The starting design was a nanobody modelled against the C-terminal end of its target, a LytTR family transcriptional regulator from Eubacteriales (possibly just one domain of it).

Target: MKVNIELSNEYIEPEILIRTDKVTDEVKRLVALLDSASKPIIVKKDDGKIIIKPDEIYLLRVEAEGLAIYLESDRYLSKDSLKSFEERLSKNFIRISKQVIINAEKLKRVEAGFSGNLTVFLGNSLKDYVTRNYITDLKNYLGI

Starting nanobody: EVQLVESGGGLVQAGGSLRLSCVASGISIKSSRLAWYRQPPGNERDWVATILGELKLSADSVKGRFTVSRDNAKNTLYLQMNSLEPEDTATYYCWDIDNKIWGQGTLVTVSS

This is the structural model for those sequences.
């Protein structure tokens, strides 16, 4: 099996093309593996469950009633741990404290806080603090 | 292959303005994390500005005077430099944070 990587400004998101004369069990296993790497996020809404995409997430925060997942205008609860999400989410998701992970692609503004802490502001008007132990990770992500 | 090519540097008098460009190939500016750095003569490279999504950050030393921006259609990163001071004299580099690739640099000299 040959694997090629083609780089171009035209490919904003990665594409995968499988060229084969027959959809074999091996091909089916490869497709299944690729799909599982992009596992959907299932959260509670009222009496049901809904599927959300990772790129819709602005912030995840441990709150009194459980793990809250904030989208642009909506808030959902998950039974999964923050650590579980940290392991599954892409590199764009940065942990900024023991309780909070943000989607750094949703950052709007970063301000210096009291005693050297940082405050992050997201495009949906959410904000949270970056605690001392997590400042270096955010700076590395920002290329500072 | 990722390449970054800076241009727009030159000699300018204090108080003047310049606009630097960084043309990228092998990556998409829209989805990339990019920064401007500068290296004053005889010194190390210092962070100047970062652009990421809607976020624009700049160093305190240039805050209010320098603005980072991009043109996704031209795959080009910009640095607008206003109210230039002699201390802004440096070689300016664009930096691809993920691939760890520097451009060749463009020299800015600010005279008194």
């Amino acid at each position: 099996m040959k694997v090629n990587i083609e780089l171009s400004n035209e490919y904003i998101e990665p594409e995968i093309l499988i060229r084969t004369d027959k959809v074999t069990d091996e091909v089916k296993r490869l497709v299944a593996l690729l799909d599982s790497a992009s596992k959907p996020i299932i959260v509670k809404k009222d009496d049901g469950k809904i599927i959300i995409k990772p790129d819709e997430i602005y912030l995840l925060r441990v709150e009194a009633e459980g793990l809250a997942i904030y989208l642009e205008s909506d808030r959902y609860l998950s039974k999964d741990s923050l650590k579980s999400f940290e392991e599954r989410l892409s590199k764009n998701f940065i942990r900024i404290s023991k309780q909070v992970i943000i989607n750094a692609e949703k950052l709007k503004r970063v301000e210096a806080g009291f005693s050297g802490n940082l405050t992050v502001f997201l495009g949906n008007s959410l904000k949270d603090y970056v605690t001392r132990n997590y400042i270096t990770d955010l700076k590395n992500y920002l290329g500072i | 292959e990722v390449q970054l090519v800076e241009s727009g540097g030159g000699l300018v008098q204090a108080g003047g303005s310049l606009r630097l460009s960084c043309v990228a190939s092998g990556i998409s500016i829209k989805s990339s994390r990019l920064a401007w750095y500068r290296q004053p003569p005889g010194n190390e490279r210092d962070w100047v500005a970062t652009i990421l999504g809607e976020l624009k950050l700049s160093a305190d030393s240039v805050k209010g005077r320098f603005t980072v921006s991009r043109d996704n259609a031209k795959n080009t990163l910009y640095l607008q430099m206003n109210s230039l001071e002699p201390e802004d004299t440096a070689t300016y580099y664009c930096w691809d944070i993920d691939n760890k690739i520097w451009g060749q640099g463009t020299l800015v000299t600010v005279s008194s």

Numbering runs sequentially along each chain, rather than by an antibody scheme. The binder gripped the target's last four residues largely by their backbone: Arg33 of CDR1 hydrogen-bonded to the main chain of Tyr141, Thr50 of CDR2 to that of Leu142, and framework Tyr37 to that of Gly143. Around these bonds, the binder's Leu52 rested on Tyr141, Ile97 on Gly143 and Trp47 on Ile144, while Leu55 and Leu57 reached a neighboring strand. The target's Lys91 formed a salt bridge with the binder's Asp98 but also lay near the like-charged Arg33.

All structures here were predicted, and each mutation's effect was inferred from a computed assessment of the interface, not from experiment.

## Round 1: K30R

The model predicted that K30R left the interface essentially intact. Neither lysine nor arginine at this CDR1 position made steady contact with the target, and the starting design remained the current lead.

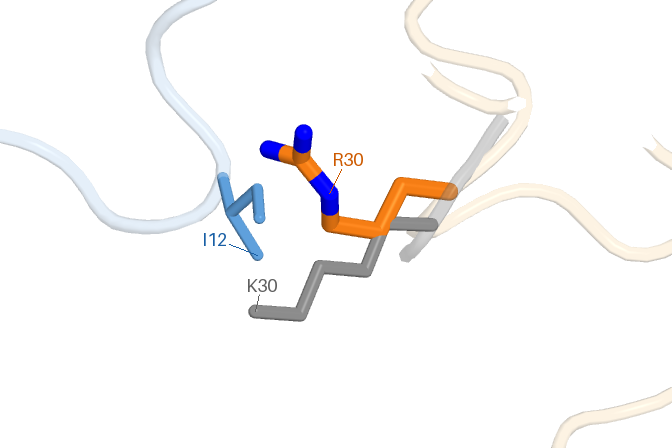
K30R near the target's Ile12, with the old side chain gray, the new one orange and target residues blue. These views use one predicted model apiece and draw its polar contacts as dashes; the discussion ignores those that don't recur across predictions.

## Round 2: K100N

Introduced into CDR3, K100N improved predicted binding and was carried forward. Neither side chain held on to the target, but the binder's Trp95 now lay against the target's Gly143. Removing a positive charge may have helped the loop settle, though the contacts did not show how.

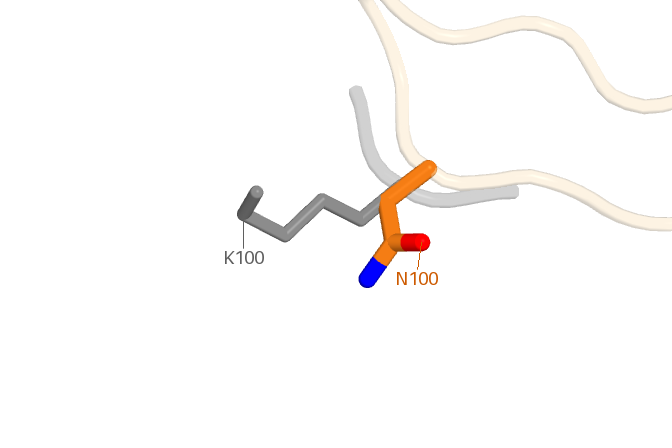
K100N, with no target residue close enough to be drawn.

## Round 3: L55Y

With L55Y in CDR2, the modelled interaction weakened sharply, and leucine stayed. It had covered the target's Leu107, Arg109 and Val110. Tyrosine traded Leu107 for Lys108 and added a hydrogen bond to the Val110 backbone, while the binder's Asp98 picked up its salt bridge to Lys91 again. These polar gains did not compensate, perhaps because the flat ring fitted the hydrophobic patch less well than a branched aliphatic side chain.

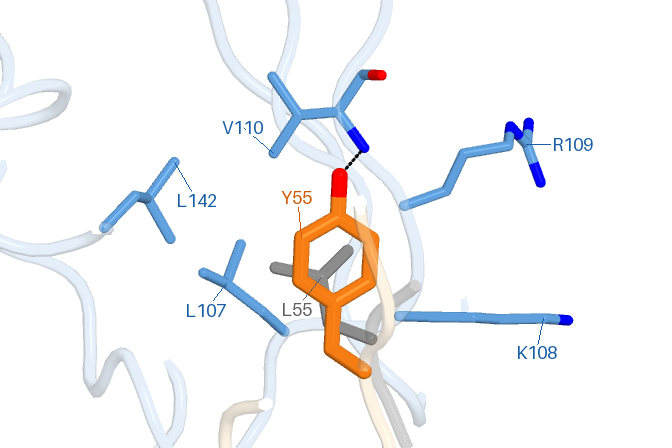
L55Y with the target's Leu107, Lys108, Arg109, Val110 and Leu142.

## Round 4: T50I

The prediction for T50I, also in CDR2, was a much weaker interface, and it was dropped. Threonine had both packed against the target's Leu142 and hydrogen-bonded to its backbone. Isoleucine kept the packing and reached Ile144, but had no hydroxyl for the bond, and the binder's Leu57 lost touch with Leu142. Covering a backbone polar group without giving it a partner was the likely cost.

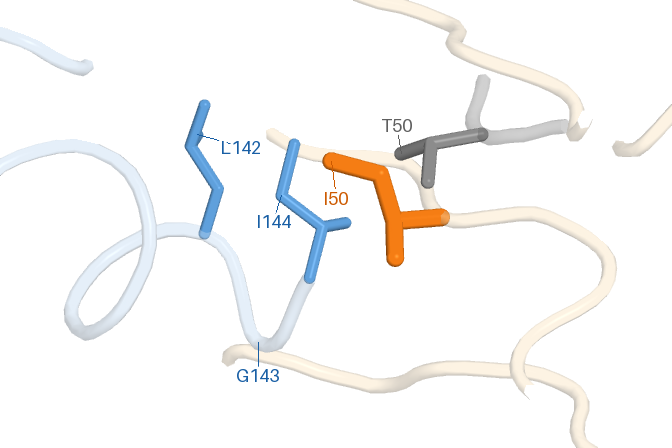
T50I with the target's Leu142, Gly143 and Ile144.

## Round 5: L52Y

L52Y improved computed binding and became part of the current lead. At this CDR2 position leucine had touched only the target's Tyr141. Tyrosine kept that contact, added a hydrogen bond to it, and extended to Ala104 and Glu105, so its length and hydroxyl seemed well suited to bridging two helical segments. The binder's Leu55 also took over from Leu57 in contacting Leu142.

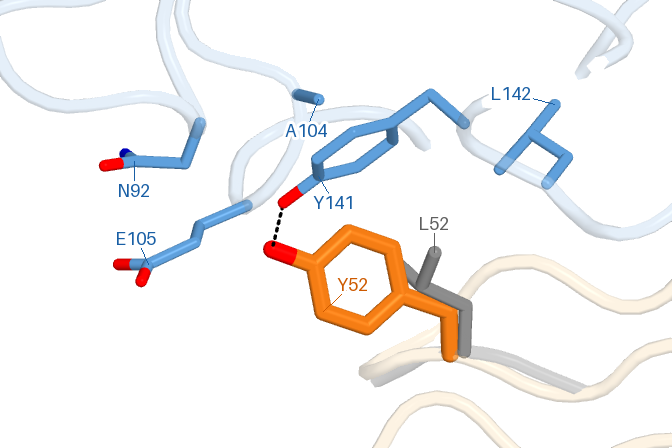
L52Y with the target's Asn92, Ala104, Glu105, Tyr141 and Leu142.

## Round 6: K30R

When K30R was introduced into the updated binder, the predicted interaction persisted much as before. This time arginine packed against the target's Asp25 and formed a salt bridge, where lysine had made no stable contact. Such a pair may add little at the edge of an interface, where water competes for both charges. Lysine was retained.

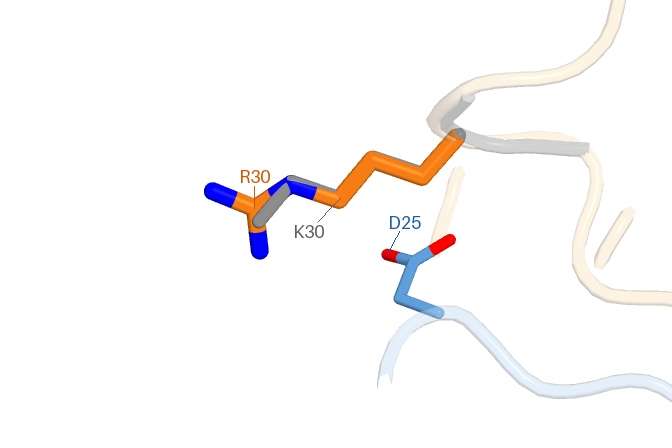
K30R with the target's Asp25, the old binder laid onto the new pose.

## Round 7: T50F

In the model, T50F greatly weakened the interface and was set aside. Phenylalanine still touched the target's Leu142 but lost threonine's backbone hydrogen bond, and the pose shifted. The binder's Tyr52 gave up its contact with Ala104 and its bond to Tyr141, and Leu57 replaced Leu55 against Leu142. Bulk probably caused the displacement, but the missing hydroxyl was what this mutation shared with isoleucine.

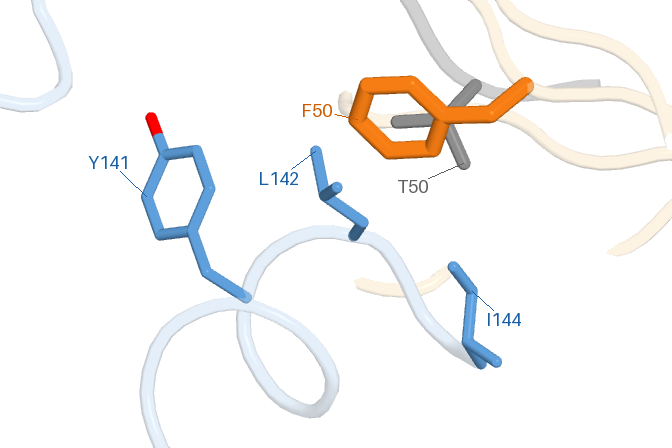
T50F with the target's Tyr141, Leu142 and Ile144.

## Round 8: I97A

Placed in CDR3, I97A severely impaired predicted binding, so isoleucine stayed. It had lain over the target's Gly143, which alanine no longer reached. The binder's Thr50 also lost its packing on Leu142, while Leu57 gained Ile144. Glycine offers no side chain, so a close fit there presumably depended on the binder supplying the bulk.

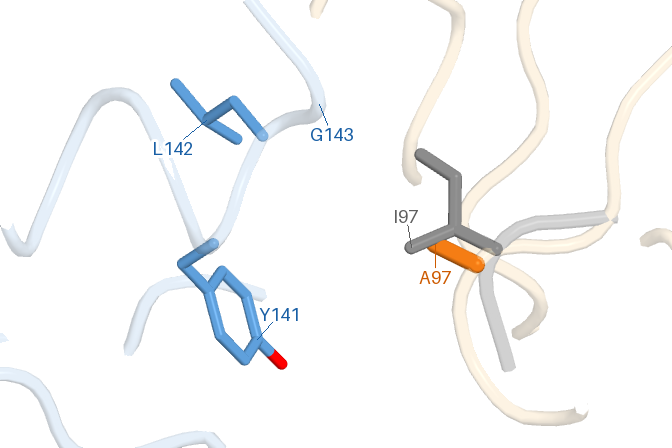
I97A with the target's Tyr141, Leu142 and Gly143.

## Round 9: G53L

Once G53L was introduced in CDR2, the computed interaction strengthened, and the mutation joined the current lead. Glycine had made no lasting contact, whereas leucine packed against the target's Glu105, extending the patch begun by the binder's Tyr52. Glutamate has methylene groups behind its charge, and these may have offered leucine a nonpolar surface.

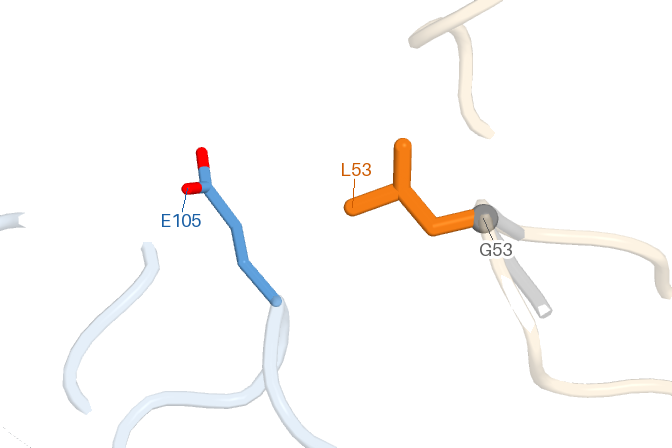
G53L with the target's Glu105, the old binder laid onto the new pose.

## Round 10: D98T

The model had D98T leaving the interface about as strong, and it was not kept. This CDR3 aspartate no longer held a steady salt bridge to the target's Lys91 in the current lead, and threonine found no partner either. The charge appeared dispensable.

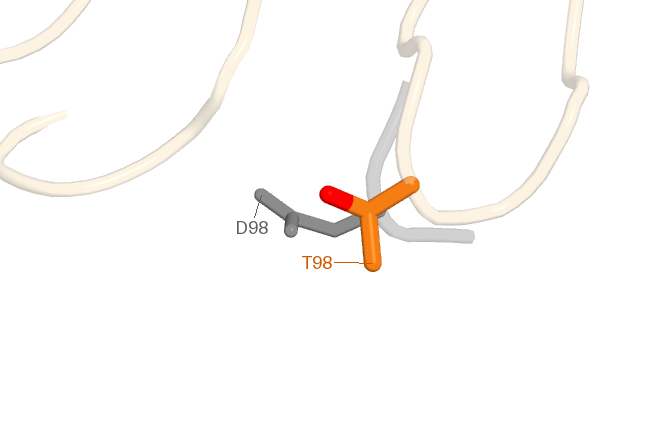
D98T, with no target residue near enough to be shown.

## Round 11: S58Y

S58Y had little effect on predicted binding, and serine remained. Although this CDR2 position adjoined the binder's interface residue Leu57, neither serine nor the much larger tyrosine engaged the target.

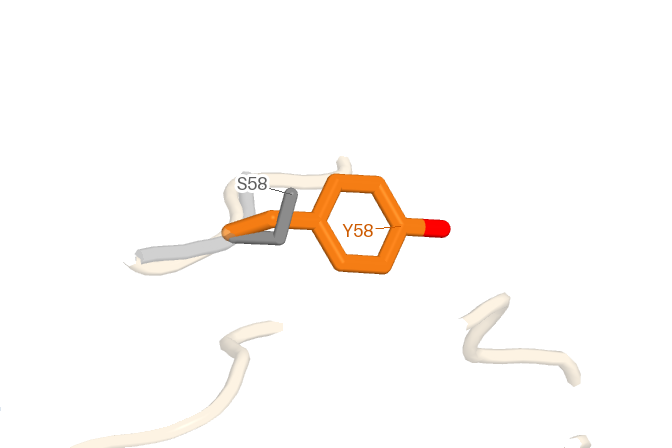
S58Y, with no target residue within drawing distance.

## Round 12: W95T

With W95T in CDR3, the modelled interaction weakened, and tryptophan was retained. Its broad ring had rested on the target's Gly143, whereas threonine made no steady contact. The binder's Ile97 gained a contact with Leu142, but that apparently did not make up for the lost cover.

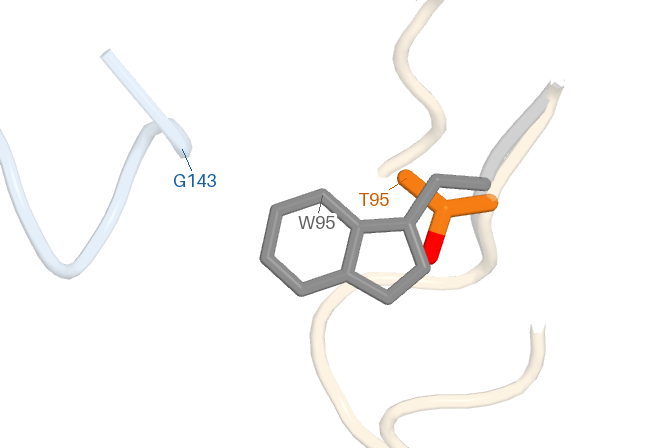
W95T with the target's Gly143.

## Round 13: I97A

Tried on the current lead, I97A was again predicted to weaken the interface greatly and was discarded. The contact with the target's Gly143 disappeared, this time with no other contacts changing. That pointed more directly to isoleucine's own packing as the important loss.

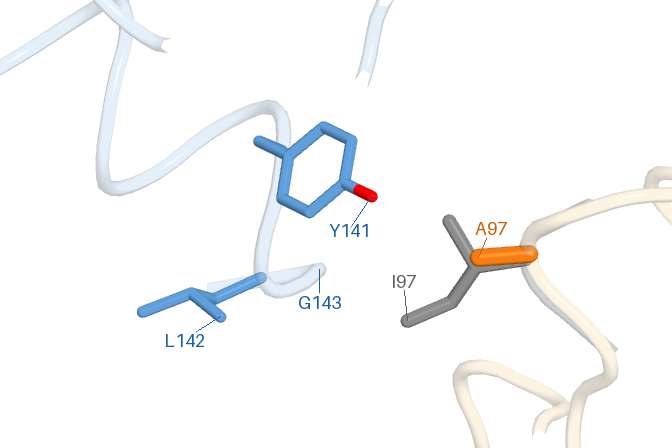
I97A with the target's Tyr141, Leu142 and Gly143.

## Round 14: S28K

Introducing S28K into CDR1 made no clear difference to computed binding, and it was not adopted. Like serine, lysine formed no stable contact, so its positive charge found no use despite the target's Asp25 being in the vicinity.

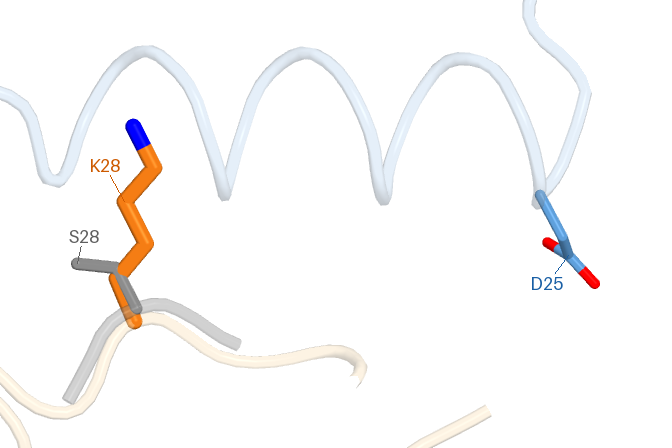
S28K with the target's Asp25.

## Round 15: I97L

After I97L, the predicted interaction persisted at about the same strength, and the current lead kept isoleucine. Leucine preserved the packing on the target's Gly143 and also touched Leu142. Set beside alanine, this suggested that hydrophobic bulk mattered more here than the exact branching.

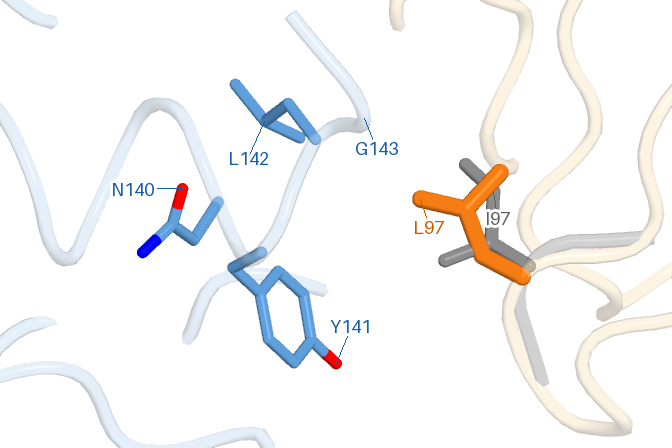
I97L with the target's Asn140, Tyr141, Leu142 and Gly143.

## Round 16: R33Y

By the model's account, R33Y in CDR1 weakened the interface drastically, and arginine stayed. It had lain along the target's Tyr141 and hydrogen-bonded to its backbone. The tyrosine variant could not be placed reliably on the target, so its contacts could not be read. Plausibly, a rigid ring could not reproduce the reach and hydrogen bonding of arginine's flexible chain and guanidinium group.

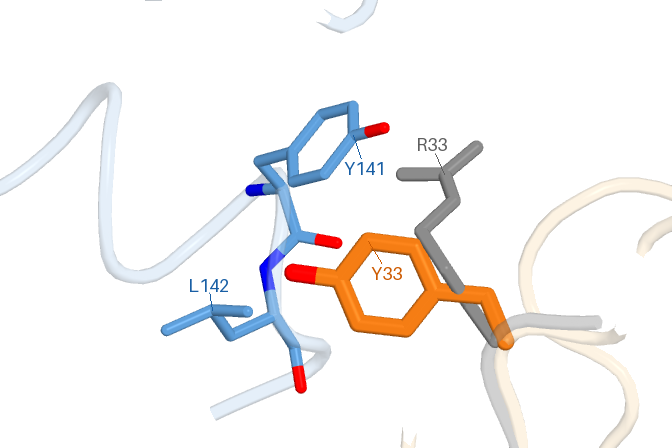
R33Y with the target's Tyr141 and Leu142, the variant laid onto the earlier design's pose.

## Round 17: S28Q

S28Q left expected binding roughly unchanged and was not carried forward. Glutamine, like serine and lysine before it, made no lasting contact from this CDR1 position, which seemed to lie outside the interface.

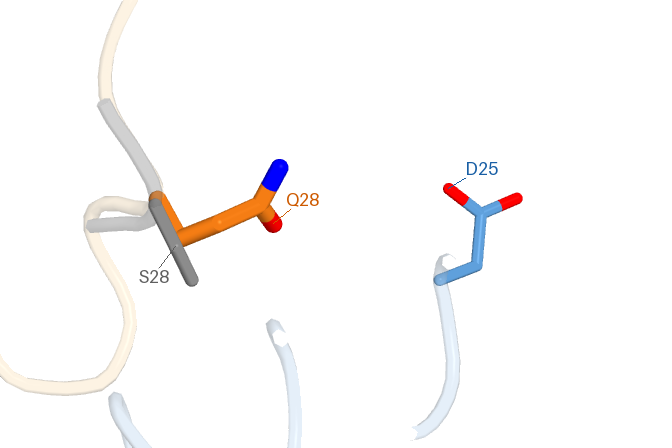
S28Q with the target's Asp25.

## Round 18: S31H

With S31H in place, the modelled interaction was much the same, and serine was kept. Neither serine nor the bulkier histidine at this CDR1 position engaged the target steadily.

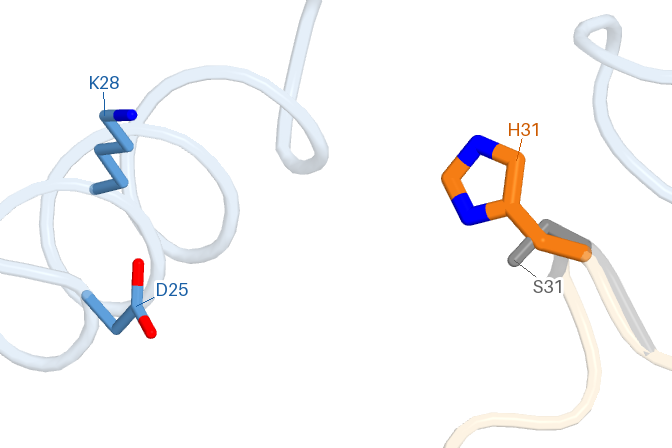
S31H with the target's Asp25 and Lys28.

## The best design and what the target wanted

The best design was the one reached in round 9, carrying K100N, L52Y and G53L. Its interface was confidently modelled, and its predicted binding was far better than at the start.

Final nanobody: EVQLVESGGGLVQAGGSLRLSCVASGISIKSSRLAWYRQPPGNERDWVATIYLELKLSADSVKGRFTVSRDNAKNTLYLQMNSLEPEDTATYYCWDIDNNIWGQGTLVTVSS

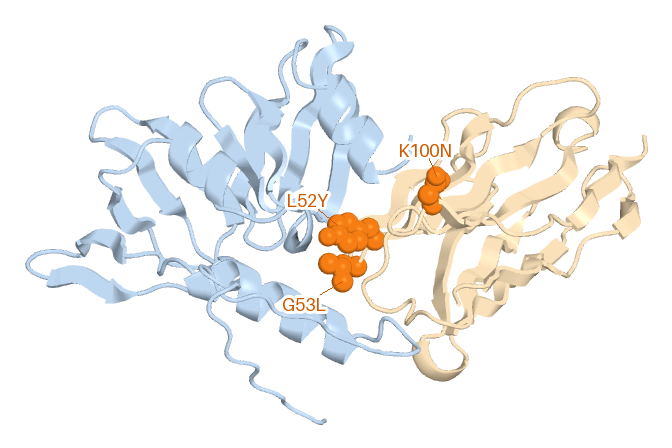
The final complex, target in pale blue and binder in pale orange, with side chains that differ from the start as orange spheres.

The predictions favored a binder that satisfied the backbone of the target's C-terminus and enclosed it with close packing. That meant arginine at binder position 33 for Tyr141, a small hydroxyl-bearing threonine at 50 for Leu142, and bulk over Gly143 from tryptophan at 95 and isoleucine or leucine at 97. The binder's Tyr37, Trp47 and Leu57 also made contacts but were never varied.

Beside that core, the predictions favored tyrosine at binder position 52 to span the target's Tyr141, Ala104 and Glu105, leucine at 53 against Glu105, and leucine at 55 on the patch around Leu107 and Val110. Asparagine was preferred to lysine at 100, apparently indirectly.

The changes to avoid were hydrophobic replacements for the binder's Thr50, tyrosine at 33 or 55, and small side chains at 95 or 97. The substitutions tried at 28, 30, 31, 58 and 98 brought no clear predicted gain, even when one added a salt bridge.